A lysine sits on a helix of the target, a histidine phosphatase family protein from a Saprospiraceae bacterium. The binding site around it took in more of that helix, a short strand, an acidic loop and a leucine-rich patch. The binder was a nanobody, numbered here sequentially rather than by an antibody scheme. All structures and effects on binding were computational predictions, not measurements.

Target: MKKVIIIRHAKSSWNDFNLSDFDRPLDSRGLRDAPLMAERLKKAGHIPQILISSNALRAKTTANYFSTVFDLDVRLVPSLYHGQPDDYLNVITELEEDIKTVALFGHNPGITYIANLIKPGCTDNIPTCGIIVATLSDMMWEEADWNKMTLTELMYPIKN

Starting nanobody: QVQLQESGGGLVQAGGSLRLSCAASGTISRIDTMGWYRQAPGKEREFVATIVNGRIIIYADSVKGRFTISRDNAKNTVYLQMNSLKPEDTAVYYCAVTVFNGTLRLYWGQGTQVTVSS

Predicted structure:
Amino acid sequence: MKKVIIIRHAKSSWNDFNLSDFDRPLDSRGLRDAPLMAERLKKAGHIPQILISSNALRAKTTANYFSTVFDLDVRLVPSLYHGQPDDYLNVITELEEDIKTVALFGHNPGITYIANLIKPGCTDNIPTCGIIVATLSDMMWEEADWNKMTLTELMYPIKN
Amino acid sequence: QVQLQESGGGLVQAGGSLRLSCAASGTISRIDTMGWYRQAPGKEREFVATIVNGRIIIYADSVKGRFTISRDNAKNTVYLQMNSLKPEDTAVYYCAVTVFNGTLRLYWGQGTQVTVSS
């Protein structure tokens, strides 16, 4: 069984209008939520073997908090910045078969579209630092498609 | 291959000041972020302050106006100047440094104790 974990970047700041979108940092809430959601993912038993992120500052910063929790480096893939569902799928279909669990970090609206391609009507919105967990059974990565996956969990930051 | 050395903690009276330092050494191509978290007994680790790309500074609301983060790029060192300290600032303070060596990795320091007596 193969597992795909998709994570929307944590909350980011618009406080400096002189920064490009690419360079927008996380805000203080995002800096709180990212390490907490990494620990929750581990406690839920979802253990990635590879971390792959958009190279936008908010996405790679989010992914970096997962790096220590899972003892993995973060690999940067520019096509995930403003990526559509096909951009994420292209990364997945090129994975080596010895990888069984992958985590991808990126952006809306692409990530919300992915959730609904896996399970139509499952959500209107994946919030910042929201996590999609899906499985692909008895299939090579190169054969992967969103409609062949099973949505197993949606995990959102909560205040309590 | 990256080592973090924190220093500057200790015991201080309420209203006092401390300056924390964290120096990064080892195999370092580029440092992307340097910052501070803290953890009080029985509580979750919480964000304090960070410098992103050597330029963008972010503070937790609880420390704004009292704490100042700065960095010395030549020494790969981040500082936290803590003024007007309160008993609720009592915690172990951890340095957090993101290094790029072809991929990204977050490193944590071992922590330095700050104790603020009333």

At the start, the binder's CDR3 ran along the target's helix from Lys60 to Thr68 and reached the strand at Val74. CDR2 lay near the target's Leu19 and Pro25, while framework aromatics covered its Leu31 and Tyr65. Each candidate was compared with the reference, the best design up to that point.

The first candidate, R55F with L104Y, was predicted to bind less well than the starting design. In CDR2, Arg55 had only grazed the target, and phenylalanine found no stable contact. In CDR3, tyrosine added a hydrogen bond to the target's Lys60 but lost Leu104's backbone pairing with the target's Val74. The larger ring may have displaced the loop, though the mutations were not separated.

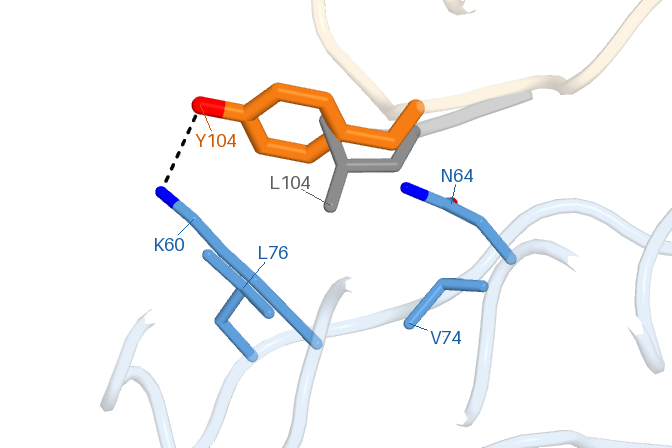
L104Y beside the target's Lys60, Asn64, Val74 and Leu76, with the old side chain gray, the new one orange and target residues blue. The close-ups each come from a single predicted structure, whose polar contacts are dashed; a bond that most other predictions lack is treated as absent in the text.

As a result of F100N and L106D, both in CDR3, much predicted affinity was lost. Phe100 had only brushed the target's Leu76, whereas Leu106 had rested against the target's Asn64 and Tyr65. The candidate could not be placed reliably. Burying a charge where leucine had been was a plausible cost.

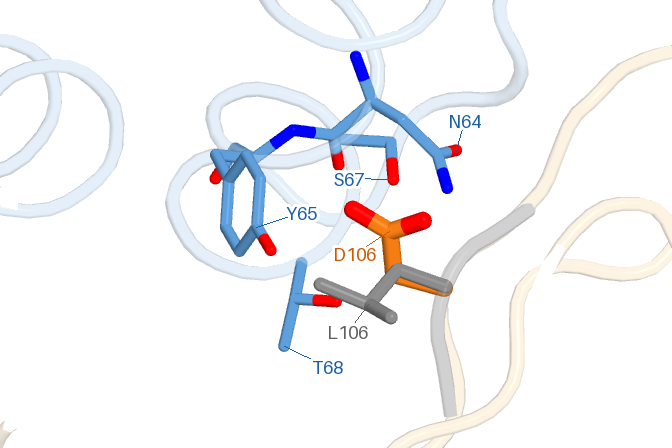
L106D, overlaid on the reference pose, with the target's Asn64, Tyr65, Ser67 and Thr68.

For D32Q with R105K, the computed binding call was much weaker. Asp32 in CDR1 had formed a salt bridge with the target's Lys60, and Arg105 in CDR3 had bridged to the target's Asp71 and Asp73. Glutamine has no charge, and lysine lacks arginine's broad hydrogen-bonding head. Either might explain why no dependable pose emerged.

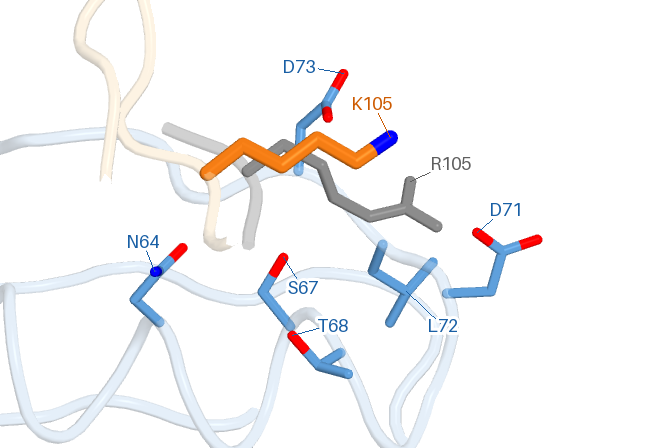
R105K with nearby target residues, including Asp71, Leu72 and Asp73.

In this binder, F100D alone sharply reduced predicted binding and left the pose uncertain. Phe100's faint contact with the target's Leu76 did not explain so large an effect.

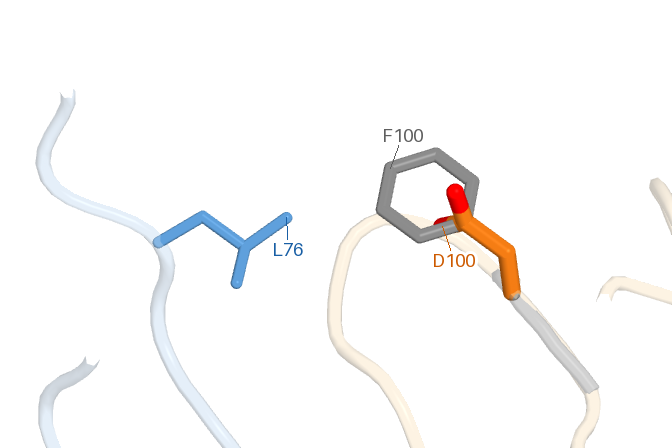
F100D beside the target's Leu76.

When T50A with T98D was set against the reference, the predicted advantage went to the reference. Thr50 in CDR2 had lightly touched the target's Leu31, and Thr98 in CDR3 had sat against the target's Asn64, hydrogen-bonded to it. The new pose was unreliable, but a carboxylate may have been hard to accommodate so near the helix.

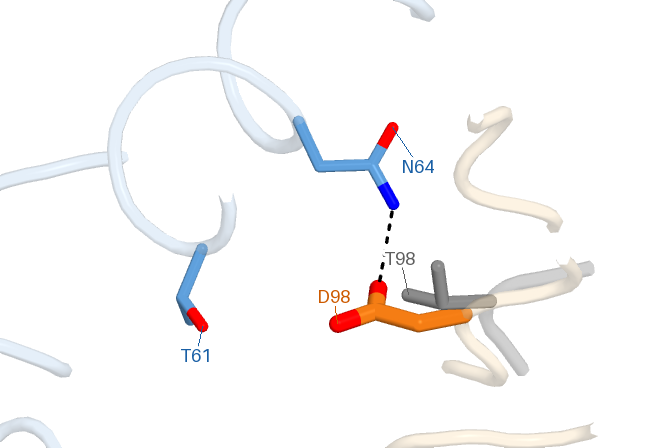
T98D with the target's Thr61 and Asn64.

With R55G and T98S, predicted affinity was gained, and this candidate became the reference. Gly55 had no lasting target contact. Ser98 kept the hydrogen bond to the target's Asn64 without threonine's methyl group, and the binder's Ile58 gained contact with the target's Ser28. Less bulk may have let the binder settle more closely.

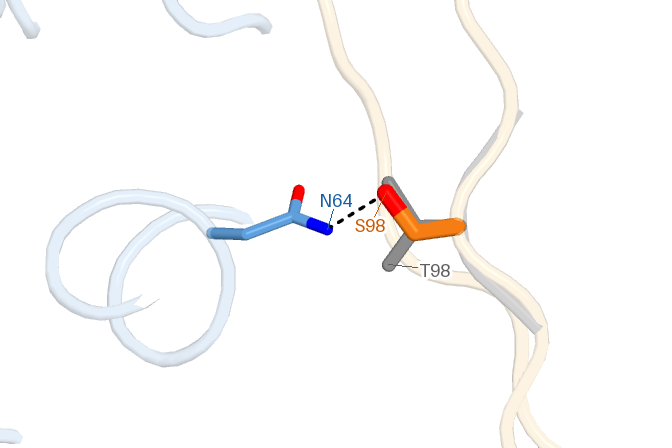
T98S beside the target's Asn64.

The binding call for D32I with I56L was a large predicted weakening, with no trustworthy pose. D32I removed the charge that had paired with the target's Lys60. I56L moved the branch point of a CDR2 side chain that had lain against the target's Leu19 and Pro25. The lost charge seemed the likelier cause, although neither mutation was tried alone.

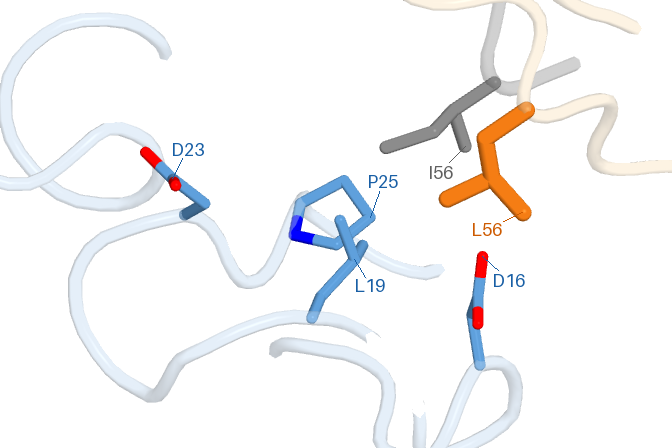
I56L with the target's Asp16, Leu19, Asp23 and Pro25.

The reversal S98T greatly reduced modelled binding, and the binder could no longer be positioned with confidence. Because Gly55 remained, this showed that serine mattered to the earlier gain. Both serine and threonine had been able to hydrogen-bond to the target's Asn64, so the extra methyl group was the probable liability.

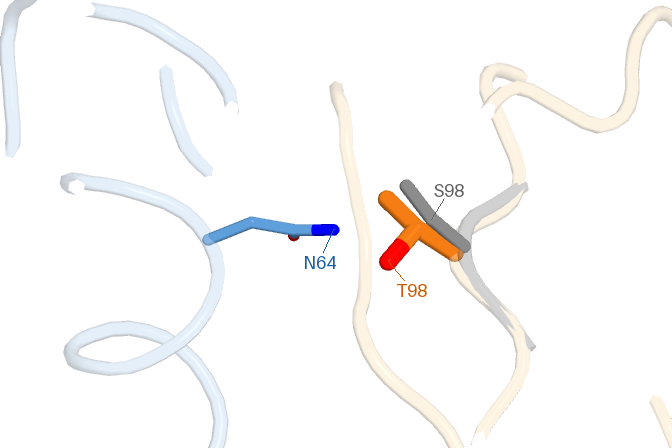
S98T, overlaid on the reference pose, beside the target's Asn64.

L104A had the predicted advantage over the reference and was carried forward. Leu104 had touched the target's Lys60 and Asn64. Alanine kept the Lys60 contact and the backbone pairing with the target's Val74, while the binder's Val52 lost contact with the target's Leu57. The shorter contact list did not explain the gain, but this position appeared to need its backbone more than a large side chain.

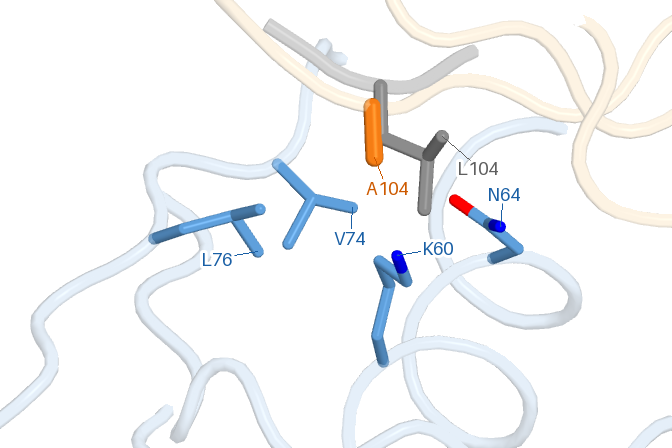
L104A with the target's Lys60, Asn64, Val74 and Leu76.

As a result of F100N and A104L, predicted affinity fell. Phe100 had by now settled against the target's Leu76, which asparagine scarcely reached. The restored Leu104 touched the target's Lys60, Val74 and Leu76 and kept the backbone pairing. Its extra contacts brought no net benefit, consistent with the preference for alanine, though Asn100 may have shared the cost.

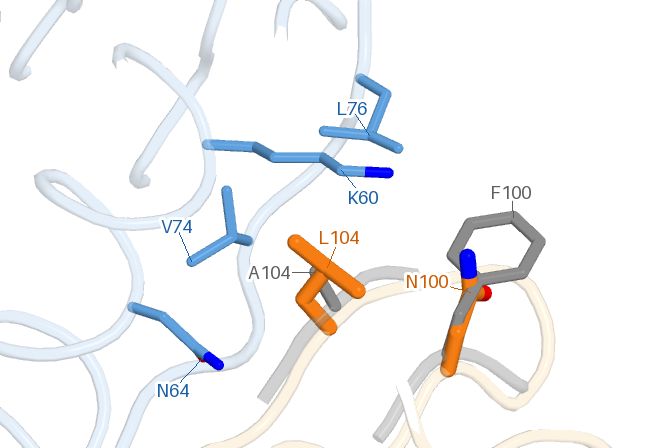
A104L and F100N with the target's Lys60, Asn64, Val74 and Leu76.

For R105L with L106N, the computed call was far weaker binding, without a credible pose. Leucine could not reproduce Arg105's salt bridges to the target's Asp71 and Asp73, and asparagine put a polar amide where Leu106 had covered the target's Asn64 and Tyr65. Both changes appeared mismatched to the surfaces opposite them.

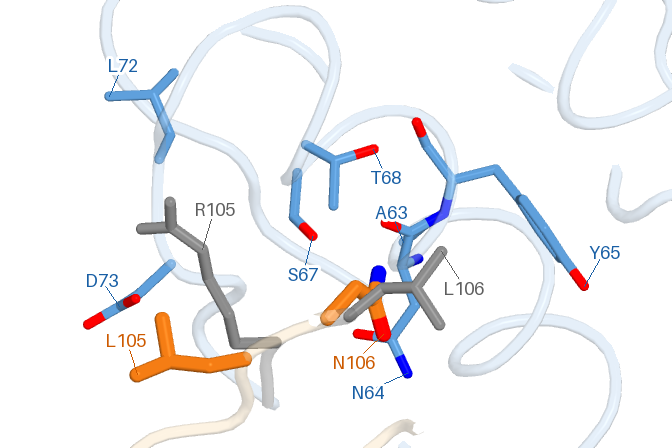
R105L and L106N, overlaid on the reference pose, with target residues including Asn64, Tyr65, Leu72 and Asp73.

In this binder, S98W cut predicted binding severely, and no pose could be trusted. It replaced the small hydroxyl bonded to the target's Asn64 with an indole ring, which probably had no room against the helix.

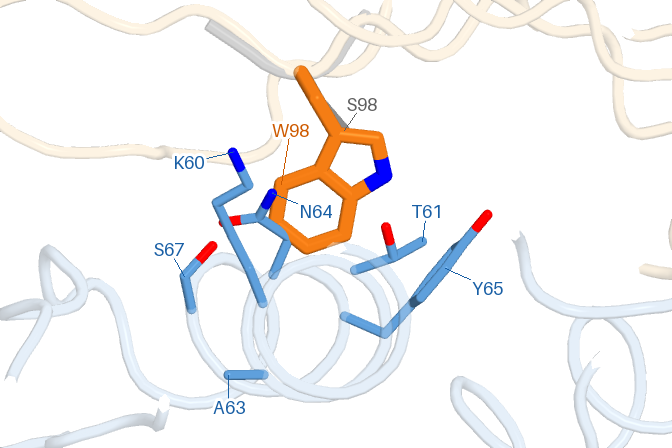
S98W, overlaid on the reference pose, with target residues including Lys60, Thr61, Asn64 and Tyr65.

Against the reference, Y59N with F100D took the predicted advantage and replaced it. Position 59 in CDR2 only skimmed the target's Ser28, before and after. Asp100 traded phenylalanine's contact with the target's Leu76 for a salt bridge to Lys60, joining the binder's Asp32, while the binder's Thr103 let go of the target's Asp73 and Val74. F100D had fared very poorly in the starting design, so its effect depended on context. The smaller residues at 98 and 104 may have let it reach the lysine, but contributions from Asn59 or Gly55 could not be excluded.

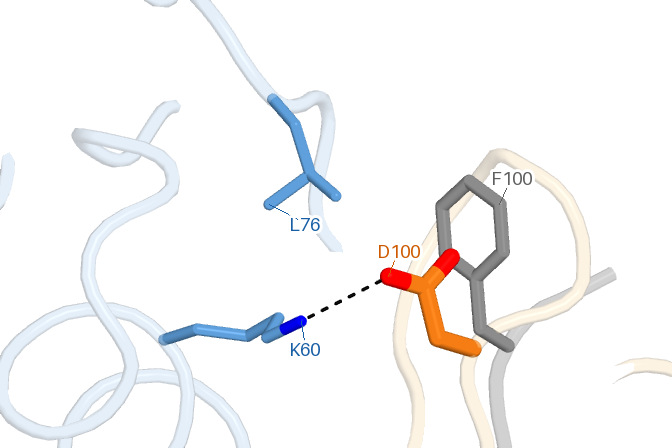
F100D with the target's Lys60 and Leu76.

With S98G, modelled affinity rose, and the candidate became the reference. Glycine gave up the hydrogen bond to the target's Asn64 and hardly met that residue, suggesting that room or backbone freedom was worth more than the bond. The binder's Arg30 also no longer lay near the target's Lys60, which may have eased repulsion between like charges.

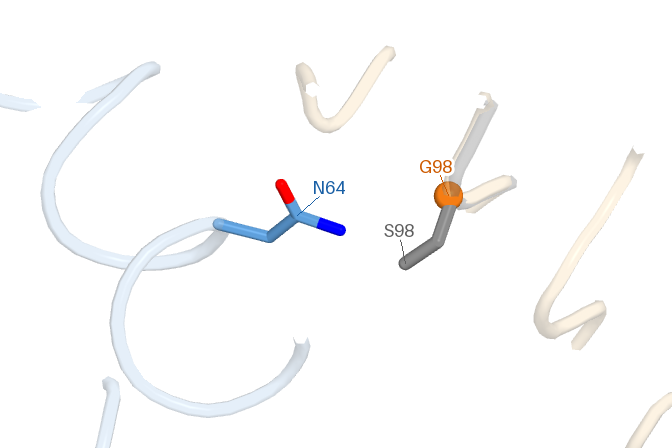
S98G beside the target's Asn64.

The call for R105S with L106Y was much weaker predicted binding. Ser105 hydrogen-bonded to the target's Asp73 but could not replace arginine's salt bridges. Tyr106 still lay against the target's Asn64 and Tyr65 and added a hydrogen bond to the latter, yet its backbone lost the bonds to Ser67 and Thr68. The binder's Arg30 also returned near the target's Lys60. The new bonds apparently did not repay these changes.

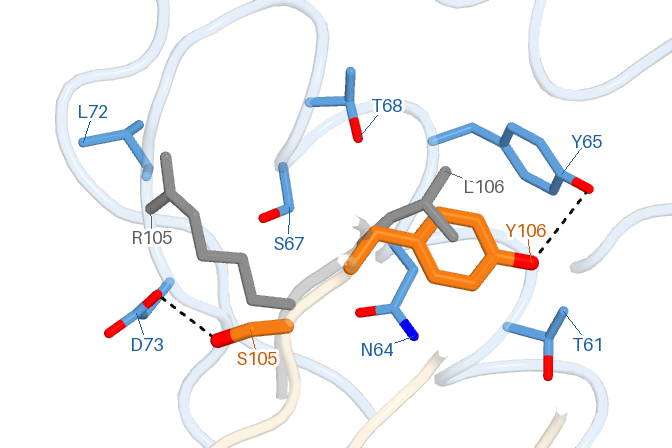
R105S and L106Y with target residues including Asn64, Tyr65, Ser67, Thr68 and Asp73.

The best design overall was the S98G candidate, which differed from the start by R55G, Y59N, T98G, F100D and L104A. It was predicted to bind far better than the starting nanobody, with a confidently modelled interface.

Final nanobody: QVQLQESGGGLVQAGGSLRLSCAASGTISRIDTMGWYRQAPGKEREFVATIVNGGIIINADSVKGRFTISRDNAKNTVYLQMNSLKPEDTAVYYCAVGVDNGTARLYWGQGTQVTVSS

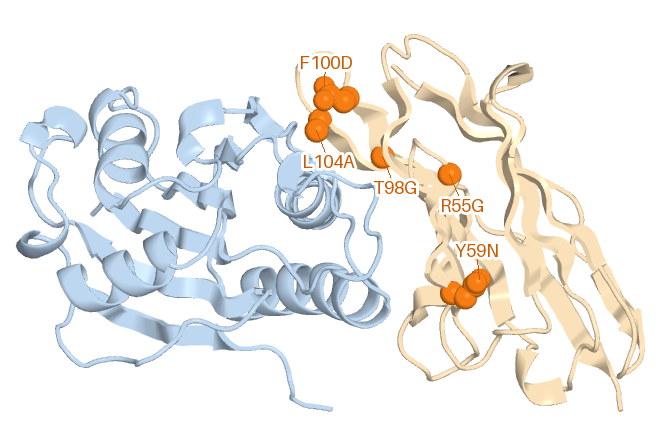
The whole final complex, with the target pale blue, the binder pale orange and side chains that differ from the start as orange spheres.

For this target, the predictions favored complementary charges and a CDR3 with little bulk against the helix. The target's Lys60 was best met by the binder's Asp32 and Asp100, the latter only in the later background, and the target's Asp71 and Asp73 by Arg105. Glycine suited binder position 98, opposite the target's Asn64, and alanine suited position 104, whose backbone paired with the target's Val74. Leucine at binder position 106 covered the target's Asn64 and Tyr65 while its backbone bonded to Ser67 and Thr68.

The rest of the modelled interface was largely hydrophobic. The binder's Tyr37, Phe47 and Trp108 covered the target's Leu31, Tyr65 and Thr68, and its Val52, Ile56 and Ile58 met the surface around Leu19 and Pro25, though none of these was tested individually. The predictions argued against bulk at binder positions 98 and 104, and against replacing Asp32, Arg105 or Leu106, although those three were only ever mutated in pairs.